Editing a minibinder against a DUF1488 protein

The target was a DUF1488 domain-containing protein from Burkholderiaceae.

Target sequence: MNIHYSNDAPRFDGANLQLHFVAEVDGEALDCAITAEALEDHFGAQSALEGPLREAFARGQSRIHAVCTRAIEQGGGAVVLHSGRFRAPNVPDVPDLPDALH

Starting binder sequence: MADTREERERRRYFLRAYYEHKQELVNRVFRSANPSTSREELEEIFSDQLEEFREKLEEIARNPEEREYAERLTEELKREIDRRMDELYNQ

In silico complex, binder last:
């Protein structure tokens, strides 16, 4: 399974308080998203306004993609990443999120 | 100081209302805009809609802190509308 992510800015979805991004899975585009709650809880978004959410997404882009990849592999399709996907005790094994940065 | 789960959920409730009513307001205003609509006329429409918007957010507030948050969101919408008006009229 080959999963690629665009570097395009995510699309803001105010009705659902989500940022949408495309995962290209074996040549097919999947519309994935991350919730404002997840961005606030785990990526430093100061509010669920579009600007702060985009800043948090940019800060966490690598980890967001890694978690999204794991979720796609488990579920086989497009996913909305809720805050629970990023909690440390239950975080799936994501190879790109080691504590070695400290 | 502490953001409880309930406080965060309340803020997101406000922001769902913010974006829902913002979309409604923007839709009403852009339906009204045409090449002959002056900026002053459109600003009067925005002003009326913004006051209705403010009332809707204030209606959900349960305490002074939430009223202050509603006011900040209303100011954010005003700044966004002003930017879109500048773009529409090339100012």
């Amino acid at each position: 399974m080959n999963i690629h992510y665009s570097n395009d800015a995510p699309r803001f979805d105010g009705a659902n308080l989500q940022l949408h991004f495309v995962a290209e899975v074996d040549g097919e585009a999947l519309d994935c998203a991350i919730t404002a709650e997840a961005l606030e809880d785990h990526f430093g978004a100061q509010s669920a306004l579009e600007g702060p959410l985009r800043e948090a997404f940019a800060r966490g882009q690598s980890r967001i993609h890694a978690v999204c990849t794991r979720a796609i592999e488990q579920g086989g399709g497009a996913v909305v990443l809720h805050s629970g996907r990023f909690r440390a005790p239950n975080v799936p094994d994501v190879p790109d999120l080691p504590d070695a940065l400290h | 100081m502490a953001d409880t789960r309930e406080e965060r959920e309340r803020r997101r409730y406000f922001l769902r209302a913010y974006y829902e009513h913002k979309q409604e307001l923007v839709n009403r205003v852009f339906r009204s805009a045409n090449p002959s609509t002056s900026r002053e006329e459109l600003e009067e429409i925005f002003s009326d809609q913004l006051e209705e918007f403010r009332e809707k957010l204030e209606e959900i507030a349960r305490n002074p802190e939430e009223r202050e948050y509603a006011e900040r969101l209303t100011e954010e919408l005003k700044r966004e509308i002003d930017r879109r008006m500048d773009e529409l009229y090339n100012q």

Every complex described here was modelled, and every binding outcome is a prediction drawn from those models, not a measurement.

Round one made Arg5Asn/Arg12Ser in the binder's first helix. Arg5 had no steady partner, while Arg12 lay against the target's Leu17 and Glu37 and formed a salt bridge with its Glu40. The variant came out behind the starting design, our initial reference, in the prediction. It had no reliable pose, so no new contacts could be read. Serine is short and neutral, which made the loss of arginine's reach and charge a plausible cause.

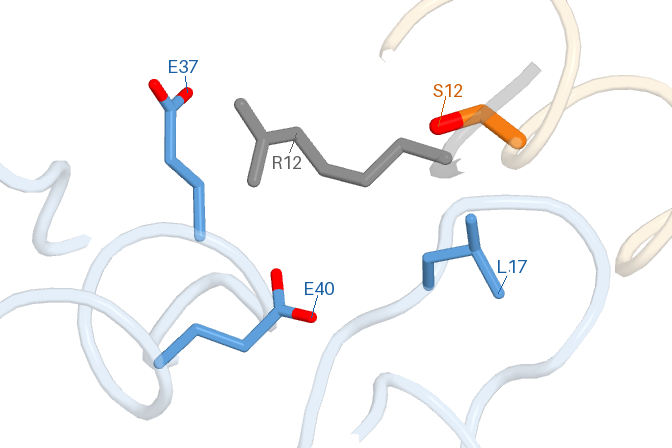
Arg12Ser near the target's Leu17, Glu37 and Glu40, with the old side chain gray, the new one orange and target residues blue. Only one of the repeated predictions is pictured each time, with dashes for its possible hydrogen bonds; the description keeps to bonds found in a majority of the models.

Round two tried Arg5Met/Tyr19Lys. Tyr19, further along the same helix, rested on the target's Phe12, Gly14 and Leu17 and hydrogen-bonded to the backbone of its Glu50. Predicted affinity fell, and the binder's placement became uncertain. Lysine may have been a poor fit because it brought a charge to a largely nonpolar patch.

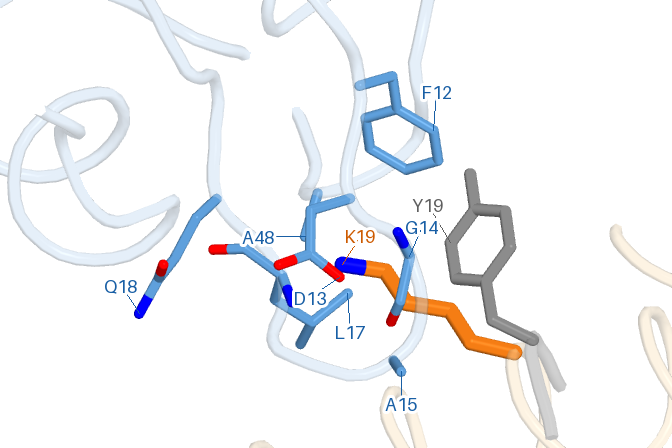
Tyr19Lys, laid onto the earlier pose, near the target's Phe12, Gly14 and Leu17.

In round three, Arg16Leu/Tyr19Ile replaced that tyrosine and an arginine that leaned on the target's Leu17. The pair ranked lower, with no dependable pose. Both new side chains were hydrophobic, so greasiness alone apparently did not satisfy this surface, and shape may also have mattered.

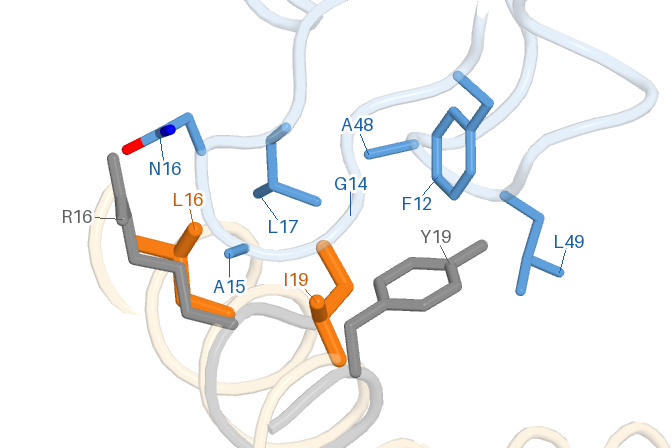
Arg16Leu/Tyr19Ile, laid onto the earlier pose, near the target's Phe12, Gly14 and Leu17.

Round four made Glu20Gln/Glu68Arg, in the binder's first and third helices. Neither glutamate had a steady contact with the target. This design came out ahead in the prediction and became the reference, so both edits were carried forward. The new residues made no steady contacts either, but the binder's Arg5 gained a salt bridge with the target's Glu37. Removing two negative charges and adding a positive one may have suited the acidic target, although the edits' separate effects were unknown.

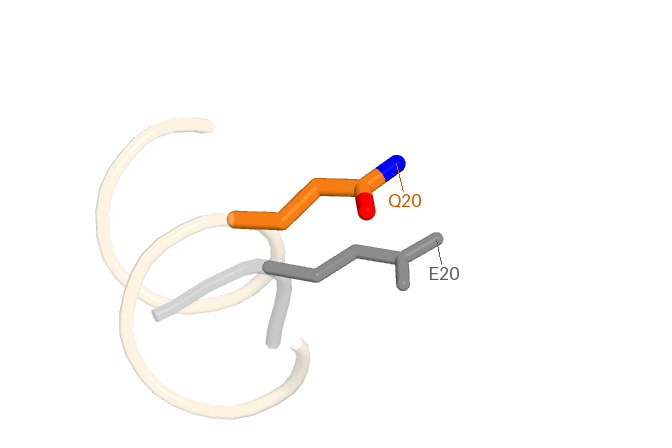
Glu20Gln, with no target residue close enough to be drawn.

Round five brought Leu15Ala/Tyr19Ala. Leu15, also in the first helix, sat against the target's Leu17, Ala48 and Leu49, and Tyr19 still had its original partners. The double edit was predicted to be tolerated, ranking about level with the reference, which stayed in place. Ala15 kept the target's Leu17 and Ala48, and Ala19 kept its Phe12 and Gly14. The hydrogen bond to Glu50 and the binder's Arg5 salt bridge disappeared, but the binder's Tyr18 now reached the target's Leu49. That contact may have offset some of the loss, and evidently neither large side chain was indispensable in the model.

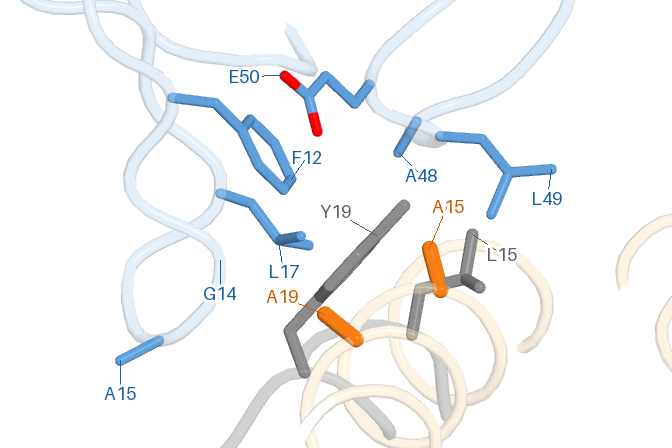
Leu15Ala/Tyr19Ala near the target's Phe12, Gly14, Leu17, Ala48 and Leu49.

Round six tested Arg12Lys/Tyr19Trp. In the reference, Arg12 bridged to both Glu37 and Glu40 of the target and also touched its Leu17 and Ala48, while Tyr19 covered the patch around its Phe12. The edits were predicted to impair binding severely, and the model found no convincing arrangement. Lysine kept the charge but lacked the broad guanidinium group that can engage two carboxylates. Tryptophan may also have been too bulky.

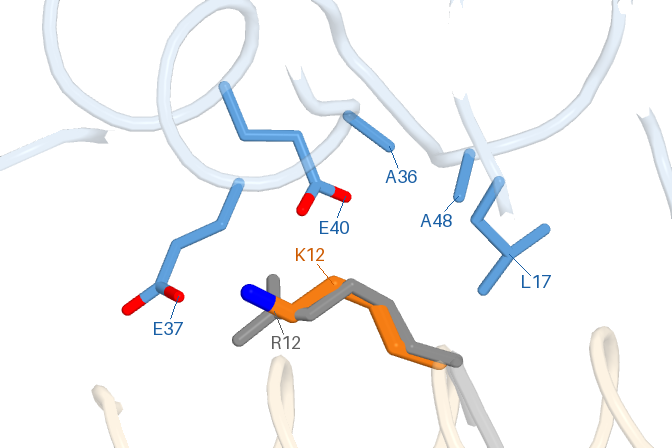
Arg12Lys near the target's Leu17, Glu37, Glu40 and Ala48.

Round seven made Arg5Gln/Tyr19Phe. Arg5 now paired with the target's Glu37, though it also lay near the like charge of the target's Arg87, and Tyr19 supplied the hydrogen bond to the Glu50 backbone. Predicted affinity fell sharply, leaving no trustworthy pose. Glutamine could not form the salt bridge, nor phenylalanine the hydrogen bond. Yet round five had lost both interactions at little cost, so these contacts did not fully explain the drop.

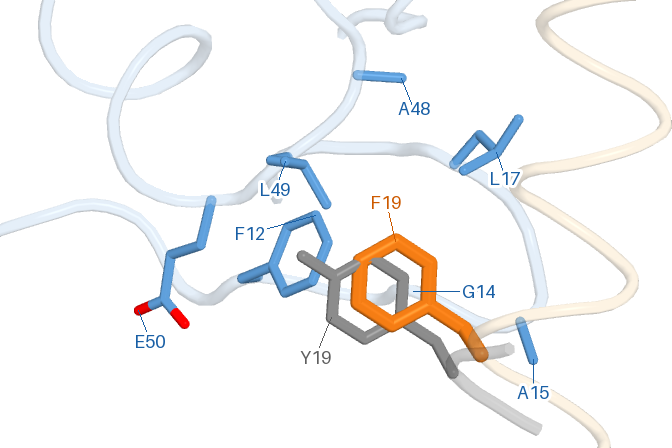
Tyr19Phe near the target's Phe12, Gly14, Leu17 and Glu50.

In round eight, Leu15Tyr/Tyr19Phe changed the two binder residues that between them covered the target's Phe12, Gly14, Leu17, Ala48 and Leu49. The variant ranked lower and could not be placed with confidence. Since alanines had been accepted at both positions, crowding by the new ring at position 15 was one possible reason.

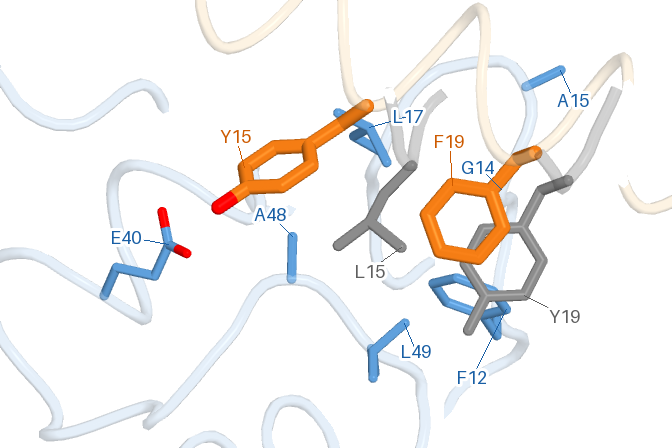
Leu15Tyr/Tyr19Phe near the target's Phe12, Leu17, Ala48 and Leu49.

Round nine combined Arg5Gln/Leu15Lys, replacing one partner of the target's Glu37 and the leucine nestled against its Leu17, Ala48 and Leu49. In the prediction this came out far behind, without a settled pose. Burying a lysine among those nonpolar side chains would probably be costly, and the lost salt bridge may have added to the penalty.

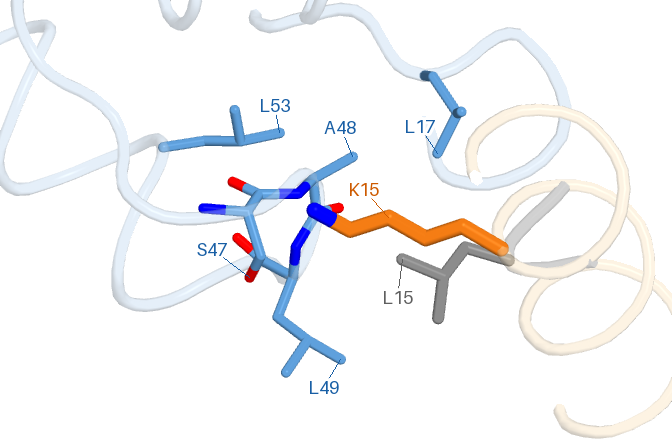
Leu15Lys, laid onto the earlier pose, near the target's Leu17, Ala48 and Leu49.

Round ten made Arg12Gly/Tyr19Asp, at the arginine that bridged the target's two glutamates and the tyrosine over its Phe12 and Gly14. The pair was predicted to be highly damaging, and no clear binding mode emerged. Glycine removed the side chain entirely and tends to loosen helices, while aspartate put a negative charge on a nonpolar patch. Either could have been enough.

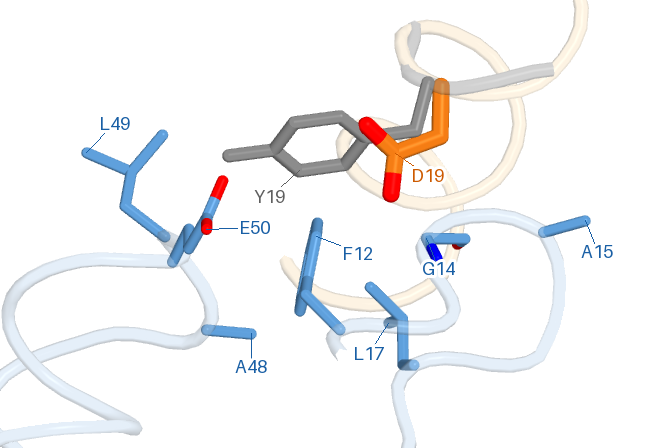
Tyr19Asp, laid onto the earlier pose, near the target's Phe12, Gly14 and Leu17.

For round eleven the edits were Arg12Asn/Arg16Asn. Arg12 held the target's Glu37 and Glu40, and Arg16, one turn along, lay against its Ala15 and Leu17. The design ranked far lower, and its position on the target was unresolved. Short, neutral asparagines probably could replace neither the salt bridges nor the long stems that had flanked Leu17.

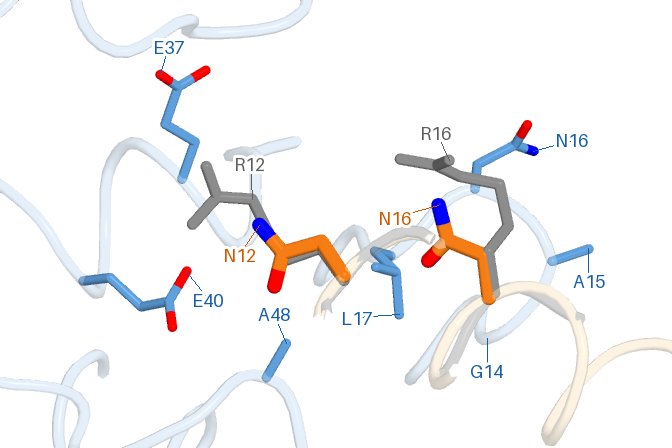
Arg12Asn/Arg16Asn, laid onto the earlier pose, near the target's Leu17, Glu37 and Glu40.

Round twelve tried Arg5Thr/Arg16Ser, exchanging the arginine paired with the target's Glu37 and the one resting on its Ala15 and Leu17. Predicted affinity fell, and the pose was doubtful. With the binder's Arg12 still present, the result suggested that at least one of the flanking arginines also contributed, through charge or packing.

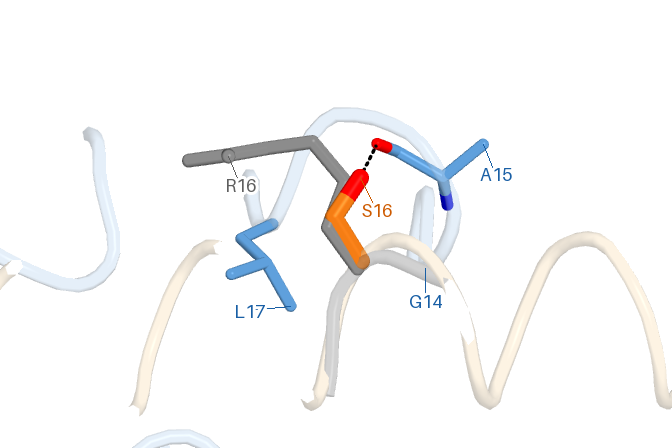
Arg16Ser near the target's Gly14, Ala15 and Leu17.

Round thirteen made Arg12Lys/Arg16His, again altering the two arginines beside the target's Leu17, the first of which also reached its Glu37 and Glu40. The prediction put this variant far behind, with no credible pose. Lysine offered fewer hydrogen bonds than arginine, and histidine was shorter and probably neutral, so both may have been incomplete substitutes.

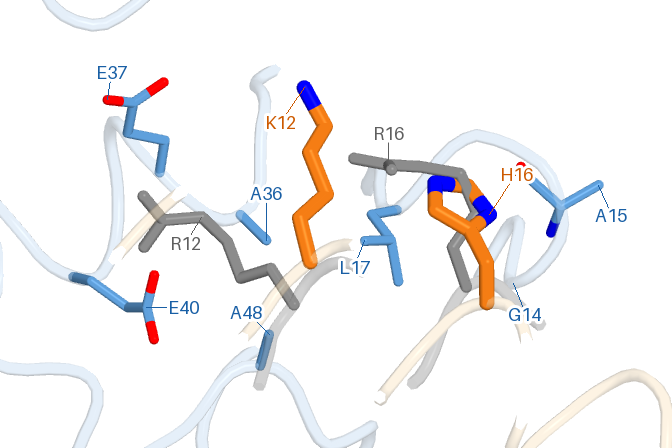
Arg12Lys/Arg16His near the target's Ala15, Leu17, Glu37 and Glu40.

In round fourteen, Arg16Leu/Tyr19Arg changed the residues facing the target's loop at Gly14 and Ala15 and the neighboring Leu17. These edits were predicted to impair binding greatly, and the complex was poorly defined. The binder's net charge was unchanged, which suggested that location mattered: a positive charge had moved to the nonpolar patch by the target's Phe12.

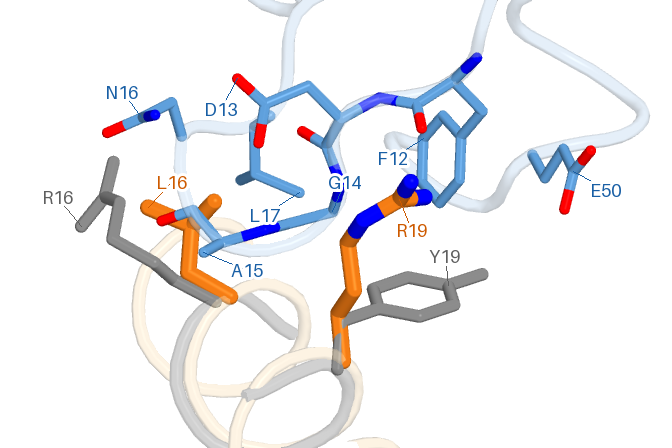
Arg16Leu/Tyr19Arg, laid onto the earlier pose, near the target's Phe12, Gly14, Ala15 and Leu17.

Round fifteen tested Arg12Asn/Arg16Phe, removing the double salt bridge to the target and the arginine on its Ala15 and Leu17. Predicted affinity fell steeply, and the model could not settle on a pose. Phenylalanine might in principle pack against leucine, but it did not rescue a design with asparagine at position 12.

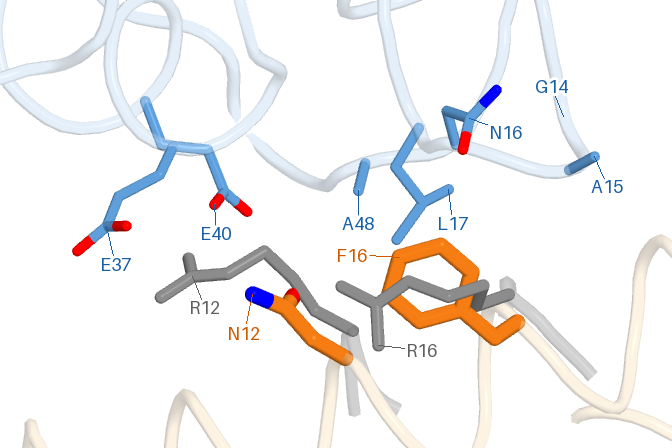
Arg12Asn/Arg16Phe near the target's Ala15, Leu17, Glu37 and Glu40.

Round sixteen, Arg12Phe/Arg16Tyr, put aromatic rings in place of both arginines flanking the target's Leu17. It ranked much lower, again lacking a reliable pose. The rings offered nonpolar surface but no countercharge for the target's Glu37 and Glu40, and their rigidity may have fitted badly.

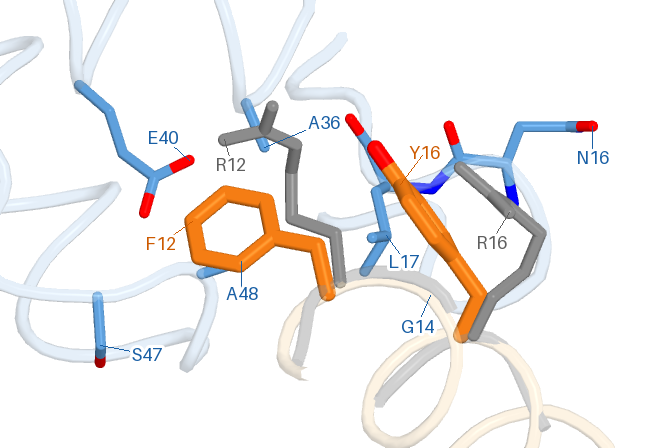
Arg12Phe/Arg16Tyr, laid onto the earlier pose, near the target's Leu17, Glu40 and Ala48.

Round seventeen made Arg5Met/Arg12Lys, changing both arginines that paired with the target's Glu37. The combination was predicted to be very damaging, and its placement was uncertain. A single lysine was left to serve two glutamates, probably too little. Lysine at position 12 had now fared badly with three different companion edits, pointing to a preference for arginine itself, though it was never tested alone.

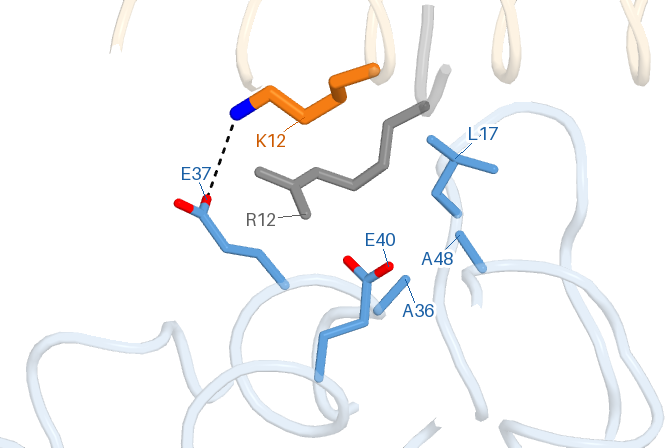
Arg12Lys near the target's Leu17, Ala36, Glu37 and Glu40.

Round eighteen made Ala61Ile/Tyr69Ile, in a binder loop and the third helix. Neither old residue touched the target steadily. Predicted affinity rose substantially, and this design became the reference. Ile61 made no steady contact, and Ile69 only grazed the target's Leu49. Elsewhere, the binder's Gln20 gained a hydrogen bond to the backbone of the target's Ala15. The binder's Arg12 stopped packing against Glu40 but kept both salt bridges, and its Tyr19 lost the contact with Leu17 and the bond to Glu50. These shifts hardly explained so large a gain. The isoleucines may have changed the binder's internal packing and so the seating of its first helix, but neither could be credited separately.

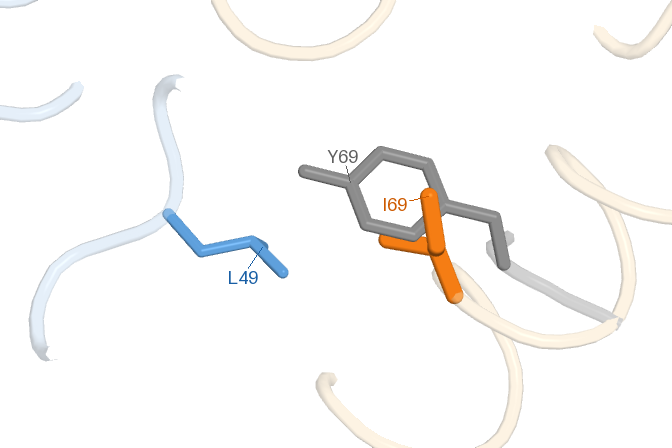
Tyr69Ile near the target's Leu49, with the old binder laid onto the new pose.

Round nineteen tried Arg12Lys/Leu15Lys. Arg12 now touched the target's Leu17, Ala36, Glu37 and Ala48 and bridged to both glutamates, while Leu15 still met its Leu17, Ala48 and Leu49. The variant came out far behind in the prediction, with no dependable pose. It probably weakened the salt bridges while pushing a charge into the adjoining hydrophobic patch.

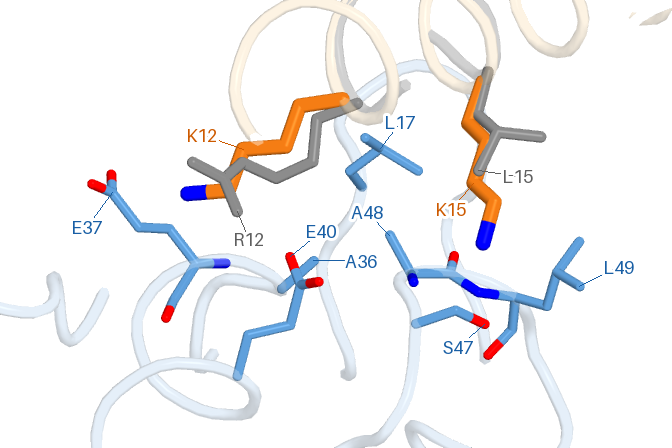
Arg12Lys/Leu15Lys, laid onto the earlier pose, near the target's Leu17, Glu37, Glu40, Ala48 and Leu49.

The best design overall was therefore that of round eighteen, carrying Glu20Gln/Ala61Ile/Glu68Arg/Tyr69Ile. It ranked far higher than the start, and its predicted interface was confident.

Final binder sequence: MADTREERERRRYFLRAYYQHKQELVNRVFRSANPSTSREELEEIFSDQLEEFREKLEEIIRNPEERRIAERLTEELKREIDRRMDELYNQ

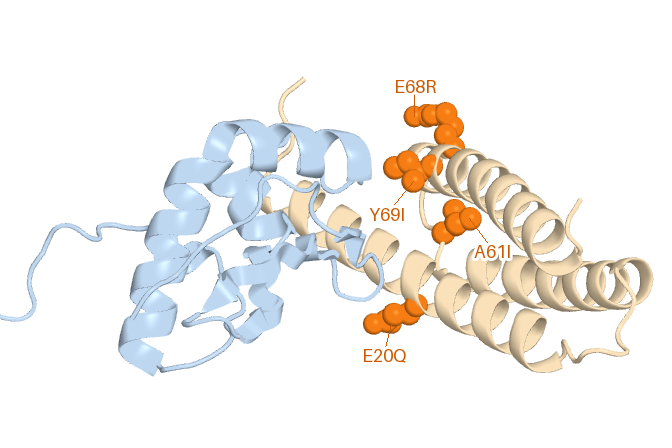
The final complex, with the target pale blue, the binder pale orange and side chains that differ from the start as orange spheres.

So what did this target want? The predictions favored an interface carried by the binder's first helix, with arginine at position 12 to pair with the target's Glu37 and Glu40 and lie against its Leu17. Every variant lacking that arginine ranked lower, even with lysine in its place. They also favored keeping Arg5 for the target's Glu37 and Arg16 for its Leu17, with the caution that edits always came in pairs.

At binder position 15, facing the target's Leu17, Ala48 and Leu49, the predictions favored a nonpolar side chain of modest size. At position 19, over the target's Phe12 and Gly14, they favored tyrosine, although alanines at both positions together were tolerated. Charged residues at either position, tyrosine at 15, and isoleucine, phenylalanine or tryptophan at 19 appeared only in lower-ranking designs. Both predicted gains came from residues that had made no steady target contact, one of which, Gln20, ended up bonded to the target's Ala15 backbone. The predictions thus favored preserving the central contacts, keeping charge off the nonpolar patches, and adjusting the charge and packing of the binder around them.